# Antibody replacements against a bacterial PC4-like protein

The target is a bacterial transcriptional coactivator p15 (PC4) C-terminal domain-containing protein.

Target sequence: MAEFTFNIEEHLLTLSENDKGWTKELNRVSFNGAEAKWDIRTWSPDHTKMGKGITLTNEEFKTILDAFRK

Starting antibody Fv, numbered sequentially along each chain: VH: QVQLQQSGAELAKPGASVNLSCKASGYTDDIYHIHWVKQRPGQGLEWIGYILPDLGSTSYNQQFKDKATLTADKSSSTAYMQLSRLTYEDSSVYYCARLSYSDDEDGDLLDVWGTGTTVTVSS VL: DVLMTQIPLSLPVSLGDQASISCRSSQNLQKGNGKSLLEWYLQKPGQSPKLLIYKVSNRFSGVPDRFSGSGSGTDFTLKISRVEAEDLGVYYCFQRFHIPKTFGSGTKLEIK

Predicted starting complex, target first:
């Protein structure tokens, strides 16, 4: 069985940070060697632990951006 | 048929600043980064950083963090790089390149490059 | 910073020769079963760089099949099975797995 892996390929935004240094971020993340997706998720200060989050395809993320563009 | 149009050659004195532009044209509904790359005469390529115009988010090579400032104007599809406190070592060709995102198996690619802007720092 | 070492720095060839260019990274360019984020570019004289190979071995659109890439982890190779005049120029490997993203020092492919 392959072990779970992740790689933060690009960091785009820090949305918030709590008192213990955990951040909520928008990143491009590769899970298990797959192509990176847009990922909104909390992270430990050293980015070794993942919190709760959600991934978006490029199409889904573009749909969100288009909603703010007129 | 996306193209990147870069601004014209710059001649500047040591200590000055210059502002380089990179305008994306063609089909531009996609999300993309604009990367900046330095090439000194007869030398190799150095990655400076990128900007995502839709968000204004940036990533910098630390060697350039105090030298280069990346901005973008989303409405004109133009990315900018300001080079500050110029020295003779800043004399180079500066390329912009687009990284576009894809949901298919090919992934993200630096598929379009500008033709470069020459900056010459001379007293 | 990840150092990308290219060998050779200059590669004189005759047209029709095979050519092989090595790129070694100072750090692993992959995690788990994923492909390394390792690319190859060709810069012809007076031109901007052009993408040839992405994710180690995938040819970009329009790139002839005489170009092939291979490798994993830290050791990567670009091969040209039969060099043509249009292949002359400087080849760069590029990693975008680690920040800062880094290019190799370049390999000049030139006529003997």
């Amino acid at each position: 069985m392959a072990e779970f892996t992740f790689n933060i390929e690009e960091h785009l935004l820090t949305l918030s940070e709590n008192d213990k240094g955990w951040t909520k971020e928008l990143n491009r993340v590769s899970f298990n060697g797959a192509e990176a997706k847009w990922d909104i998720r909390t992270w430990s200060p050293d980015h070794t632990k993942m919190g709760k989050g959600i991934t978006l395809t490029n199409e889904e993320f573009k749909t969100i951006l288009d909603a703010f563009r007129k | 048929q996306v193209q990147l149009q870069q601004s014209g050659a710059e001649l500047a004195k040591p200590g000055a600043s210059v502002n380089l532009s990179c305008k994306a044209s063609g089909y531009t509904d996609d999300i993309y980064h604009i990367h900046w790359v330095k090439q000194r005469p007869g030398q190799g390529l150095e990655w400076i950083g990128y900007i995502l115009p839709d968000l204004g988010s940036t990533s910098y090579n630390q060697q350039f963090k105090d030298k280069a400032t990346l901005t973008a104007d989303k409405s004109s599809s133009t990315a900018y790089m300001q080079l500050s406190r110029l020295t003779y070592e800043d004399s180079s060709v500066y390329y912009c390149a687009r990284l576009s995102y894809s949901d298919d198996e090919d992934g993200d690619l630096l598929d379009v490059w500008g033709t470069g802007t020459t900056v010459t720092v001379s007293s | 910073d990840v150092l990308m070492t290219q060998i050779p720095l200059s590669l004189p060839v005759s047209l029709g020769d095979q050519a092989s260019i090595s790129c070694r990274s100072s750090q692993n360019l992959q995690k788990g079963n994923g492909k390394s984020l390792l690319e190859w570019y060709l810069q012809k004289p007076g031109q901007s760089p052009k993408l040839l190979i992405y994710k180690v071995s995938n040819r970009f659109s329009g790139v002839p099949d005489r170009f092939s890439g291979s490798g994993s982890g830290t050791d990567f190779t670009l091969k040209i099975s039969r060099v043509e005049a249009e292949d002359l120029g400087v080849y760069y490997c590029f990693q975008r797995f680690h920040i800062p993203k880094t290019f190799g020092s370049g390999t000049k492919l030139e006529i003997k």

Every structure and every effect on binding described here is a computational prediction, with nothing measured in the lab.

## Heavy-chain H33S/L52F

H33S/L52F is predicted to be helpful, and this candidate becomes the parent. In CDR-H2, F52 keeps the leucine's contacts with target L12 and W38 and also reaches F61, so an aromatic ring seems to suit this hydrophobic patch. In CDR-H1, the smaller S33 largely lets go of target E10, which heavy-chain Y101 now lies against. Either replacement could account for the gain.

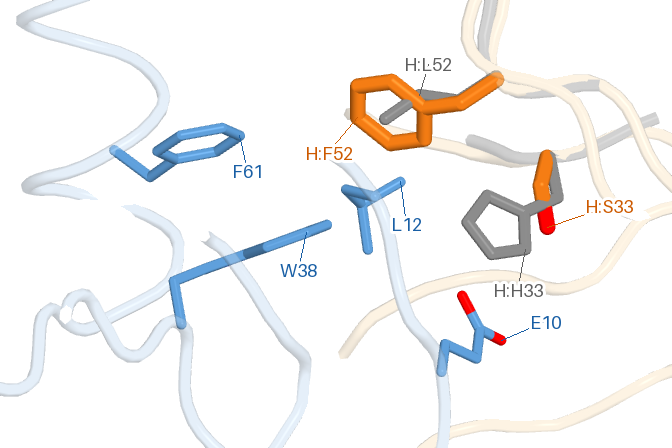
Heavy-chain L52F/H33S near target E10, L12, W38 and F61, with old side chains gray, new ones orange and target residues blue. Only one of the repeated predictions is pictured each time, with dashes for its possible hydrogen bonds; a bond that most other predictions lack is treated as absent in the text.

## Heavy-chain S100T and light-chain H98K

The predicted effect of heavy-chain S100T with light-chain H98K is harmless but no better, so the parent stays. Neither original CDR3 residue holds the target steadily, and afterward K98 only grazes target N7.

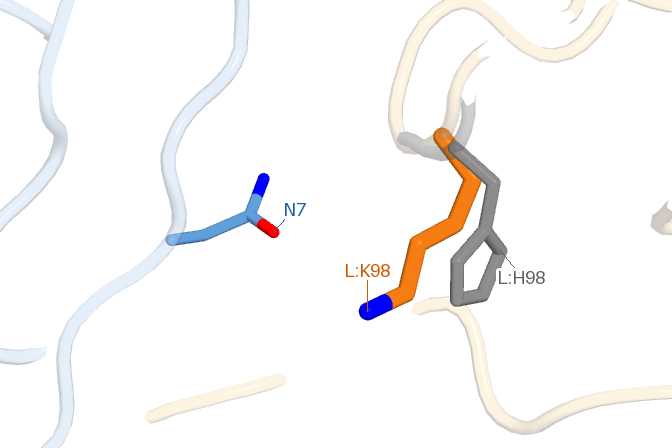
Light-chain H98K beside target N7.

## Heavy-chain D54S/Y101S and light-chain R96T

These replacements are predicted to be very harmful, leaving no reliable pose. In the parent, D54 forms a salt bridge with target R69, while Y101 in CDR-H3 rests against E10, R28 and W38 and hydrogen-bonds to E10. Serine supplies neither the charge nor the ring, a likelier explanation than the loss of R96, which has no steady contact.

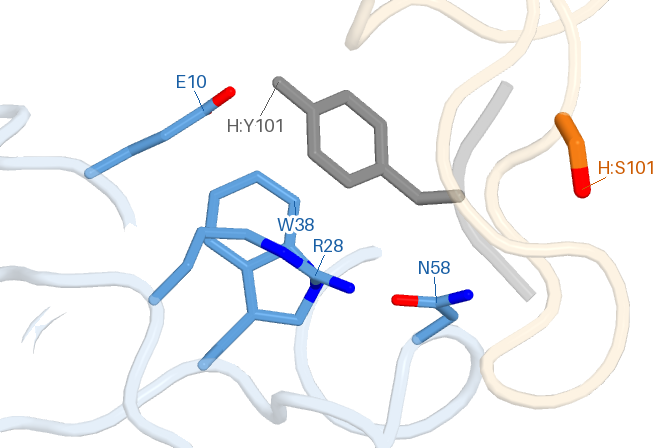
Heavy-chain Y101S with target E10, R28, W38 and N58.

## Heavy-chain Y101M/D103F/E105H

Y101M/D103F/E105H, all in CDR-H3, comes out harmful in the prediction. Of the tyrosine's partners, M101 keeps only target W38. F103 cannot reproduce the aspartate's hydrogen bond to the target N58 backbone, and position 105 loses a faint touch on E35. Hydrophobic bulk appears a poor substitute for these polar contacts.

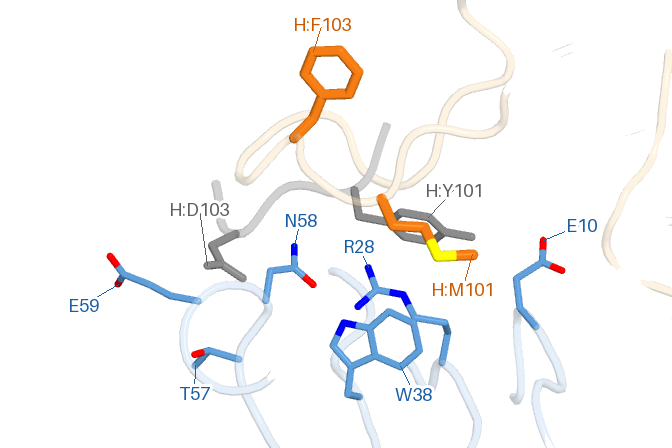
Heavy-chain Y101M/D103F among target E10, R28, W38, T57, N58 and E59.

## Heavy-chain S102K/D103V and light-chain G32S

This combination is predicted to be harmful. The backbones of K102 and S32 gain hydrogen bonds to target N58 and G33, respectively. However, V103 gives up the aspartate's hold on target T57 and N58 for contacts with E59 and K62, and light-chain K31 loses its bond to the F6 backbone. The losses may outweigh the gains.

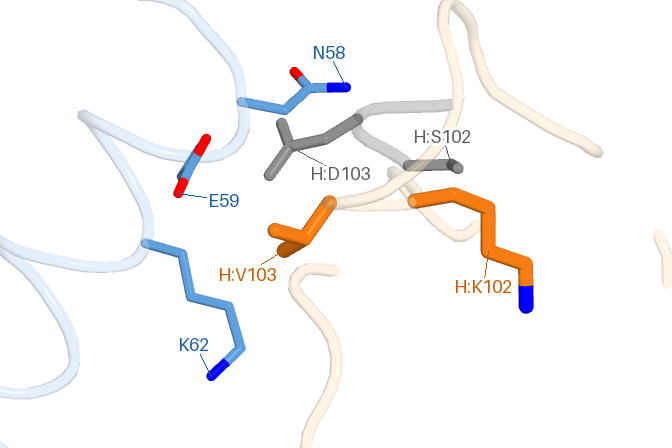
Heavy-chain D103V/S102K near target N58, E59 and K62, with the old binder laid onto the new pose.

## Heavy-chain D54Y/Y101Q/S102A

D54Y/Y101Q/S102A is predicted to be severely harmful, and the antibody cannot be placed with confidence. S102 has little contact to lose. More plausibly, the trouble is that tyrosine cannot form the salt bridge with target R69, or that glutamine lacks a broad ring to lay against R28 and W38.

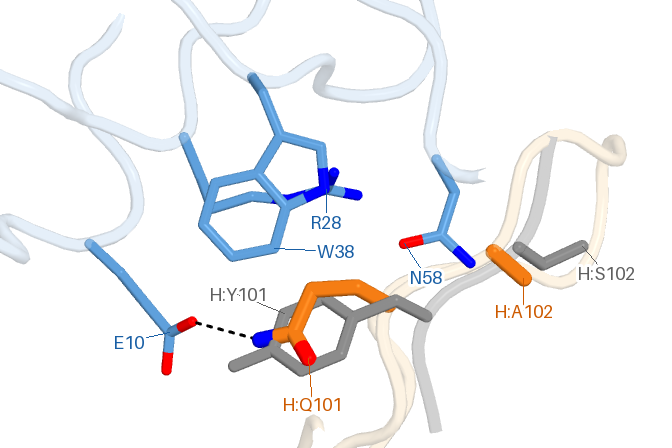
Heavy-chain Y101Q/S102A with target E10, R28, W38 and N58.

## Heavy-chain L55D and light-chain K31L/R96K

The prediction for this trio is very harmful, with no dependable pose. L55D puts a charge where CDR-H2 meets hydrophobic target L13. K31L removes the CDR-L1 amine that bonds to the target F6 backbone. Both look costlier than the conservative R96K, at a position without steady contact.

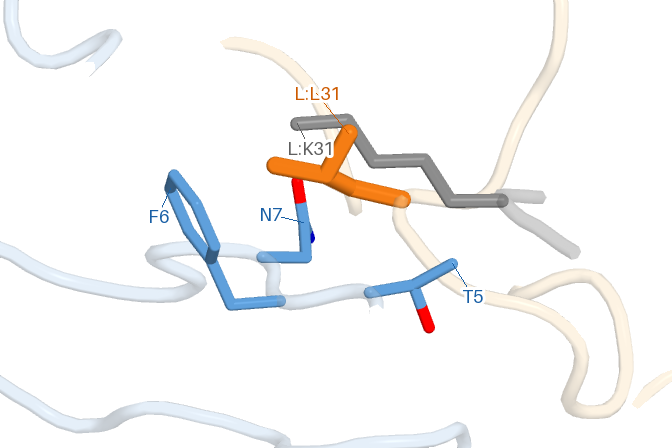
Light-chain K31L near target T5, F6 and N7, with the variant laid onto the parent's pose.

## Heavy-chain G107L and light-chain K31R

Together, G107L and K31R are predicted to be harmful. Arginine keeps the positive charge but loses the lysine's contacts with target T5 and F6, merely brushing G33, which suggests that shape matters here. L107 finds no steady partner and may restrict CDR-H3 where glycine allows flexibility.

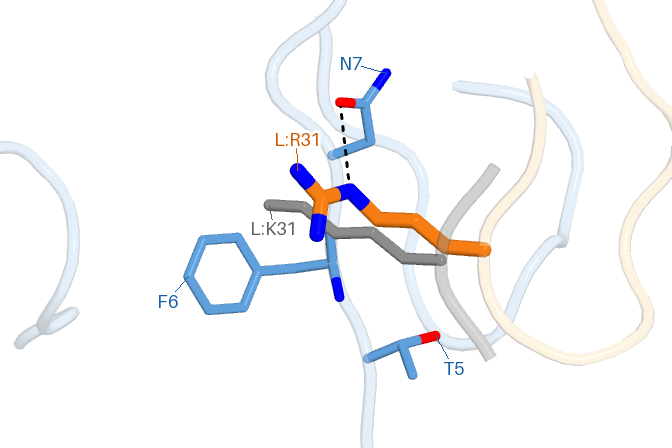
Light-chain K31R beside target T5, F6 and N7.

## Heavy-chain F52Y/L55W

F52Y/L55W is computed to be strongly harmful. Y52 gains a hydrogen bond to target E10 but loses F61, while W55 leaves L13 for L12, W38 and F61. Heavy-chain D54 comes off target L65, and heavy-chain Y101 no longer lies against E10. Two large rings may crowd a patch that suits one.

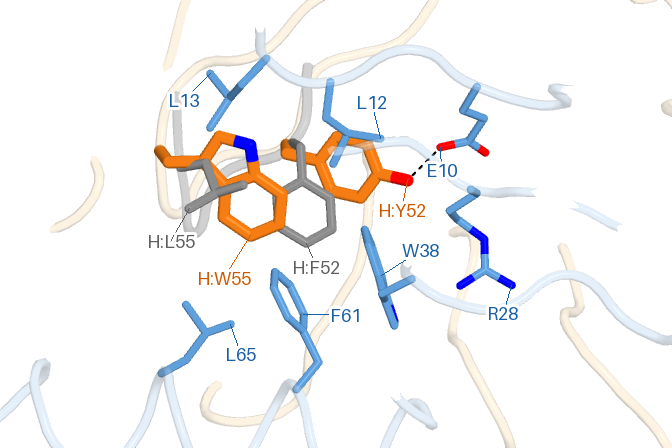
Heavy-chain F52Y/L55W among target E10, L12, L13, W38 and F61.

## Heavy-chain S100T/E105P and light-chain P100E

This set is predicted to be helpful and becomes the new parent. Neither position 100 holds the target before or after, and P105 skims target E35 as the glutamate did. Light-chain I99 gains a contact with target I8. Proline might stiffen CDR-H3 or ease repulsion from E35, but the contacts do not settle the cause.

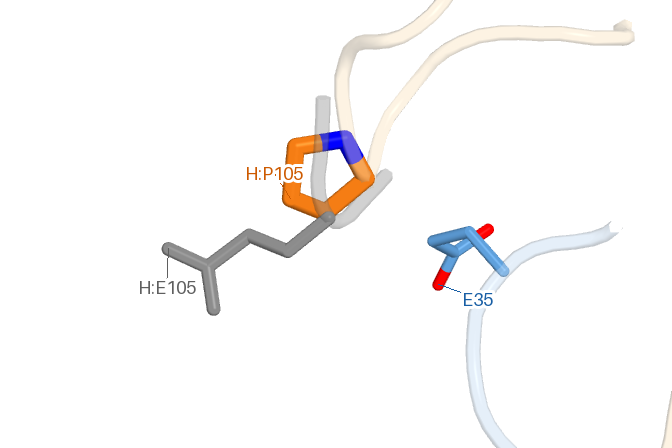
Heavy-chain E105P beside target E35.

## Heavy-chain D103P and light-chain N33G/L37I

These changes are predicted to be harmful. D103 in the parent hydrogen-bonds to the backbone of target N58 and E59 at the start of a helix, a classic place for aspartate. Proline cannot do this, which probably explains the decline. In CDR-L1, position 33 stays out of steady contact and I37 still meets target E9.

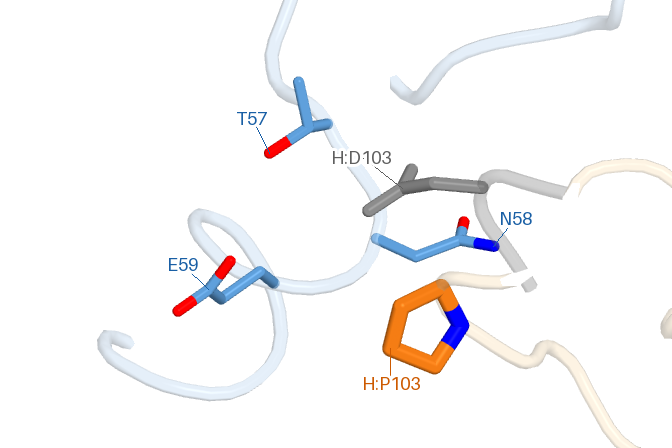
Heavy-chain D103P near target T57, N58 and E59.

## Heavy-chain Y101M/D103Y/D108Y

Y101M/D103Y/D108Y is very harmful by prediction, and the pose shifts. M101 again retains only target W38, and Y103 abandons the start of the helix for K62. Y108 still touches target R28 but forfeits the salt bridge. Removing so many polar anchors likely unseats CDR-H3.

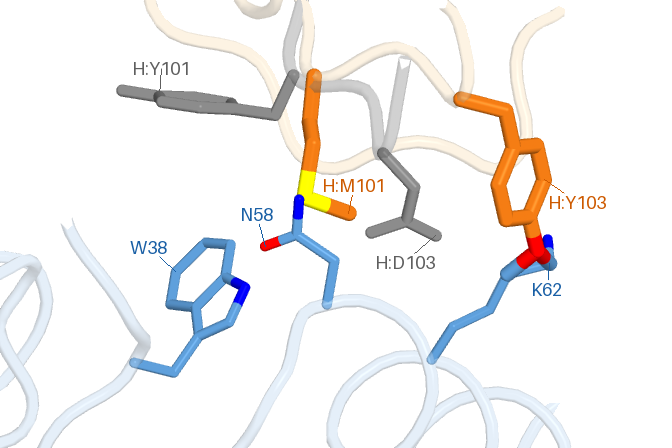
Heavy-chain D103Y/Y101M near target W38, N58 and K62, with the old binder laid onto the new pose.

## Heavy-chain I31W/S57R and light-chain K101R

This candidate is predicted to be highly harmful. In CDR-H1, W31 keeps target F61, K62 and L65 but trades W38 for R69. R57 adds a bond to the target H11 backbone, and R101 exchanges a bond to the E9 backbone for a salt bridge with E10. Meanwhile, heavy-chain D54 and D103 and light-chain F97 each lose a contact, so the larger side chains may disturb the surrounding fit.

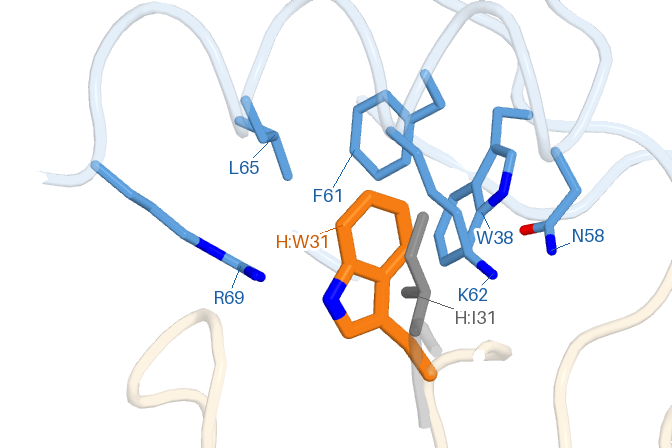
Heavy-chain I31W among target W38, F61, K62, L65 and R69.

## Heavy-chain Y50F and light-chain L37V

Y50F with L37V is predicted to be very harmful. V37 still meets target E9, but F50 in CDR-H2 lacks the hydroxyl that bonds to the H11 backbone and also leaves E10. The pose shifts, breaking the salt bridge between heavy-chain D54 and target R69. That hydroxyl may help hold the loop in position.

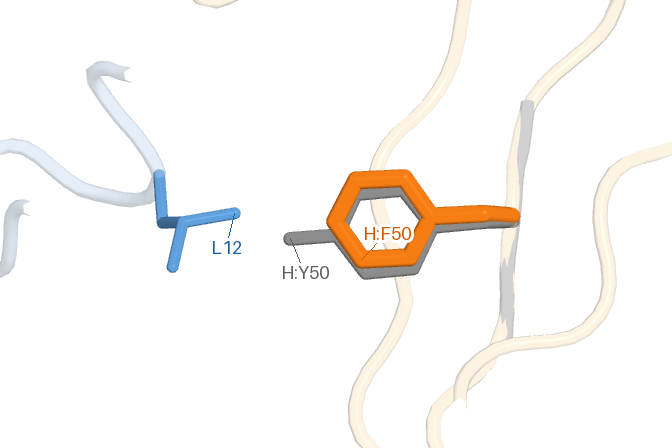
Heavy-chain Y50F beside target L12, with the old binder laid onto the new pose.

## Heavy-chain L99I/Y101P and light-chain R96W

The predicted result of these replacements is severely harmful, with no trustworthy pose. L99 and R96 only skim target E10 and E9, respectively. Y101P is the likeliest cause, since it removes the ring and hydroxyl and constrains a backbone that bonds to target N58.

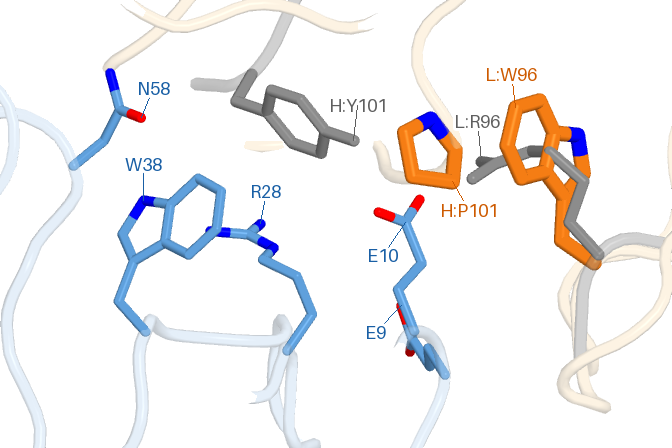
Heavy-chain Y101P and light-chain R96W near target E9, E10, R28, W38 and N58, with the variant laid onto the parent's pose.

## Heavy-chain T28S/D104S/L110M

T28S/D104S/L110M is predicted to be helpful and is carried forward. None of the new side chains touches the target steadily, so the contacts leave the gain unexplained. D104 had grazed target E35, and removing its negative charge may help.

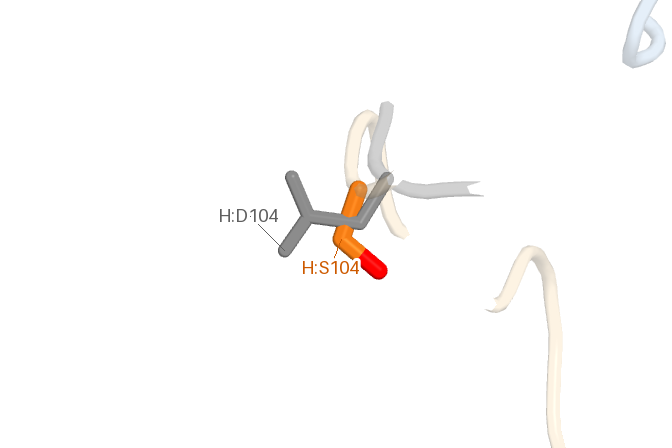
Heavy-chain D104S, with no target residue close enough to be drawn.

## What this target wants

That candidate is the best overall, predicted to bind far better than the start and with a confidently modelled interface. It carries heavy-chain T28S/H33S/L52F/S100T/D104S/E105P/L110M and light-chain P100E.

Final sequence: VH: QVQLQQSGAELAKPGASVNLSCKASGYSDDIYSIHWVKQRPGQGLEWIGYIFPDLGSTSYNQQFKDKATLTADKSSSTAYMQLSRLTYEDSSVYYCARLTYSDSPDGDLMDVWGTGTTVTVSS VL: DVLMTQIPLSLPVSLGDQASISCRSSQNLQKGNGKSLLEWYLQKPGQSPKLLIYKVSNRFSGVPDRFSGSGSGTDFTLKISRVEAEDLGVYYCFQRFHIEKTFGSGTKLEIK

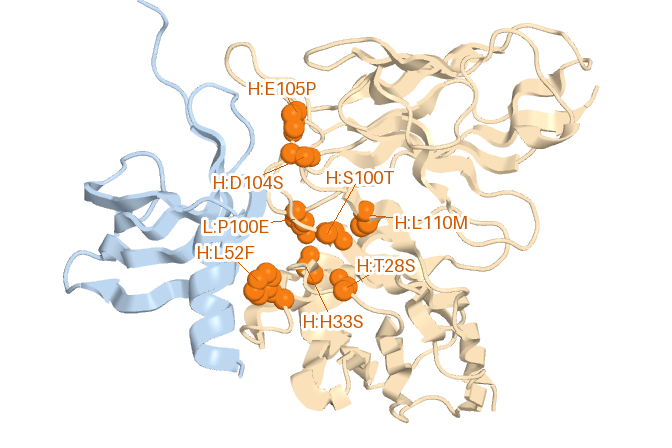
The final complex, with the target pale blue, the binder pale orange and side chains that differ from the start as orange spheres.

Because replacements always came in groups, advice on any one position is an inference. The predictions favor moderately sized hydrophobic side chains at heavy-chain I31, F52 and L55, covering target L12, L13, W38, F61 and L65. They favor tyrosine at heavy-chain 50 and 101, where ring and hydroxyl both make contacts around target E10.

Aspartate is preferred at heavy-chain 54 and 108, opposite target R69 and R28, and at 103, against the N58 and E59 backbone. Light-chain K31 appears suited to reaching the target F6 backbone.

The predictions argue against tryptophan at heavy-chain 31 or 55, a charge at 55, and trading established polar anchors for bulk. The room for improvement seems to lie at the edges, including uncharged residues at heavy-chain 104 and 105 near target E35.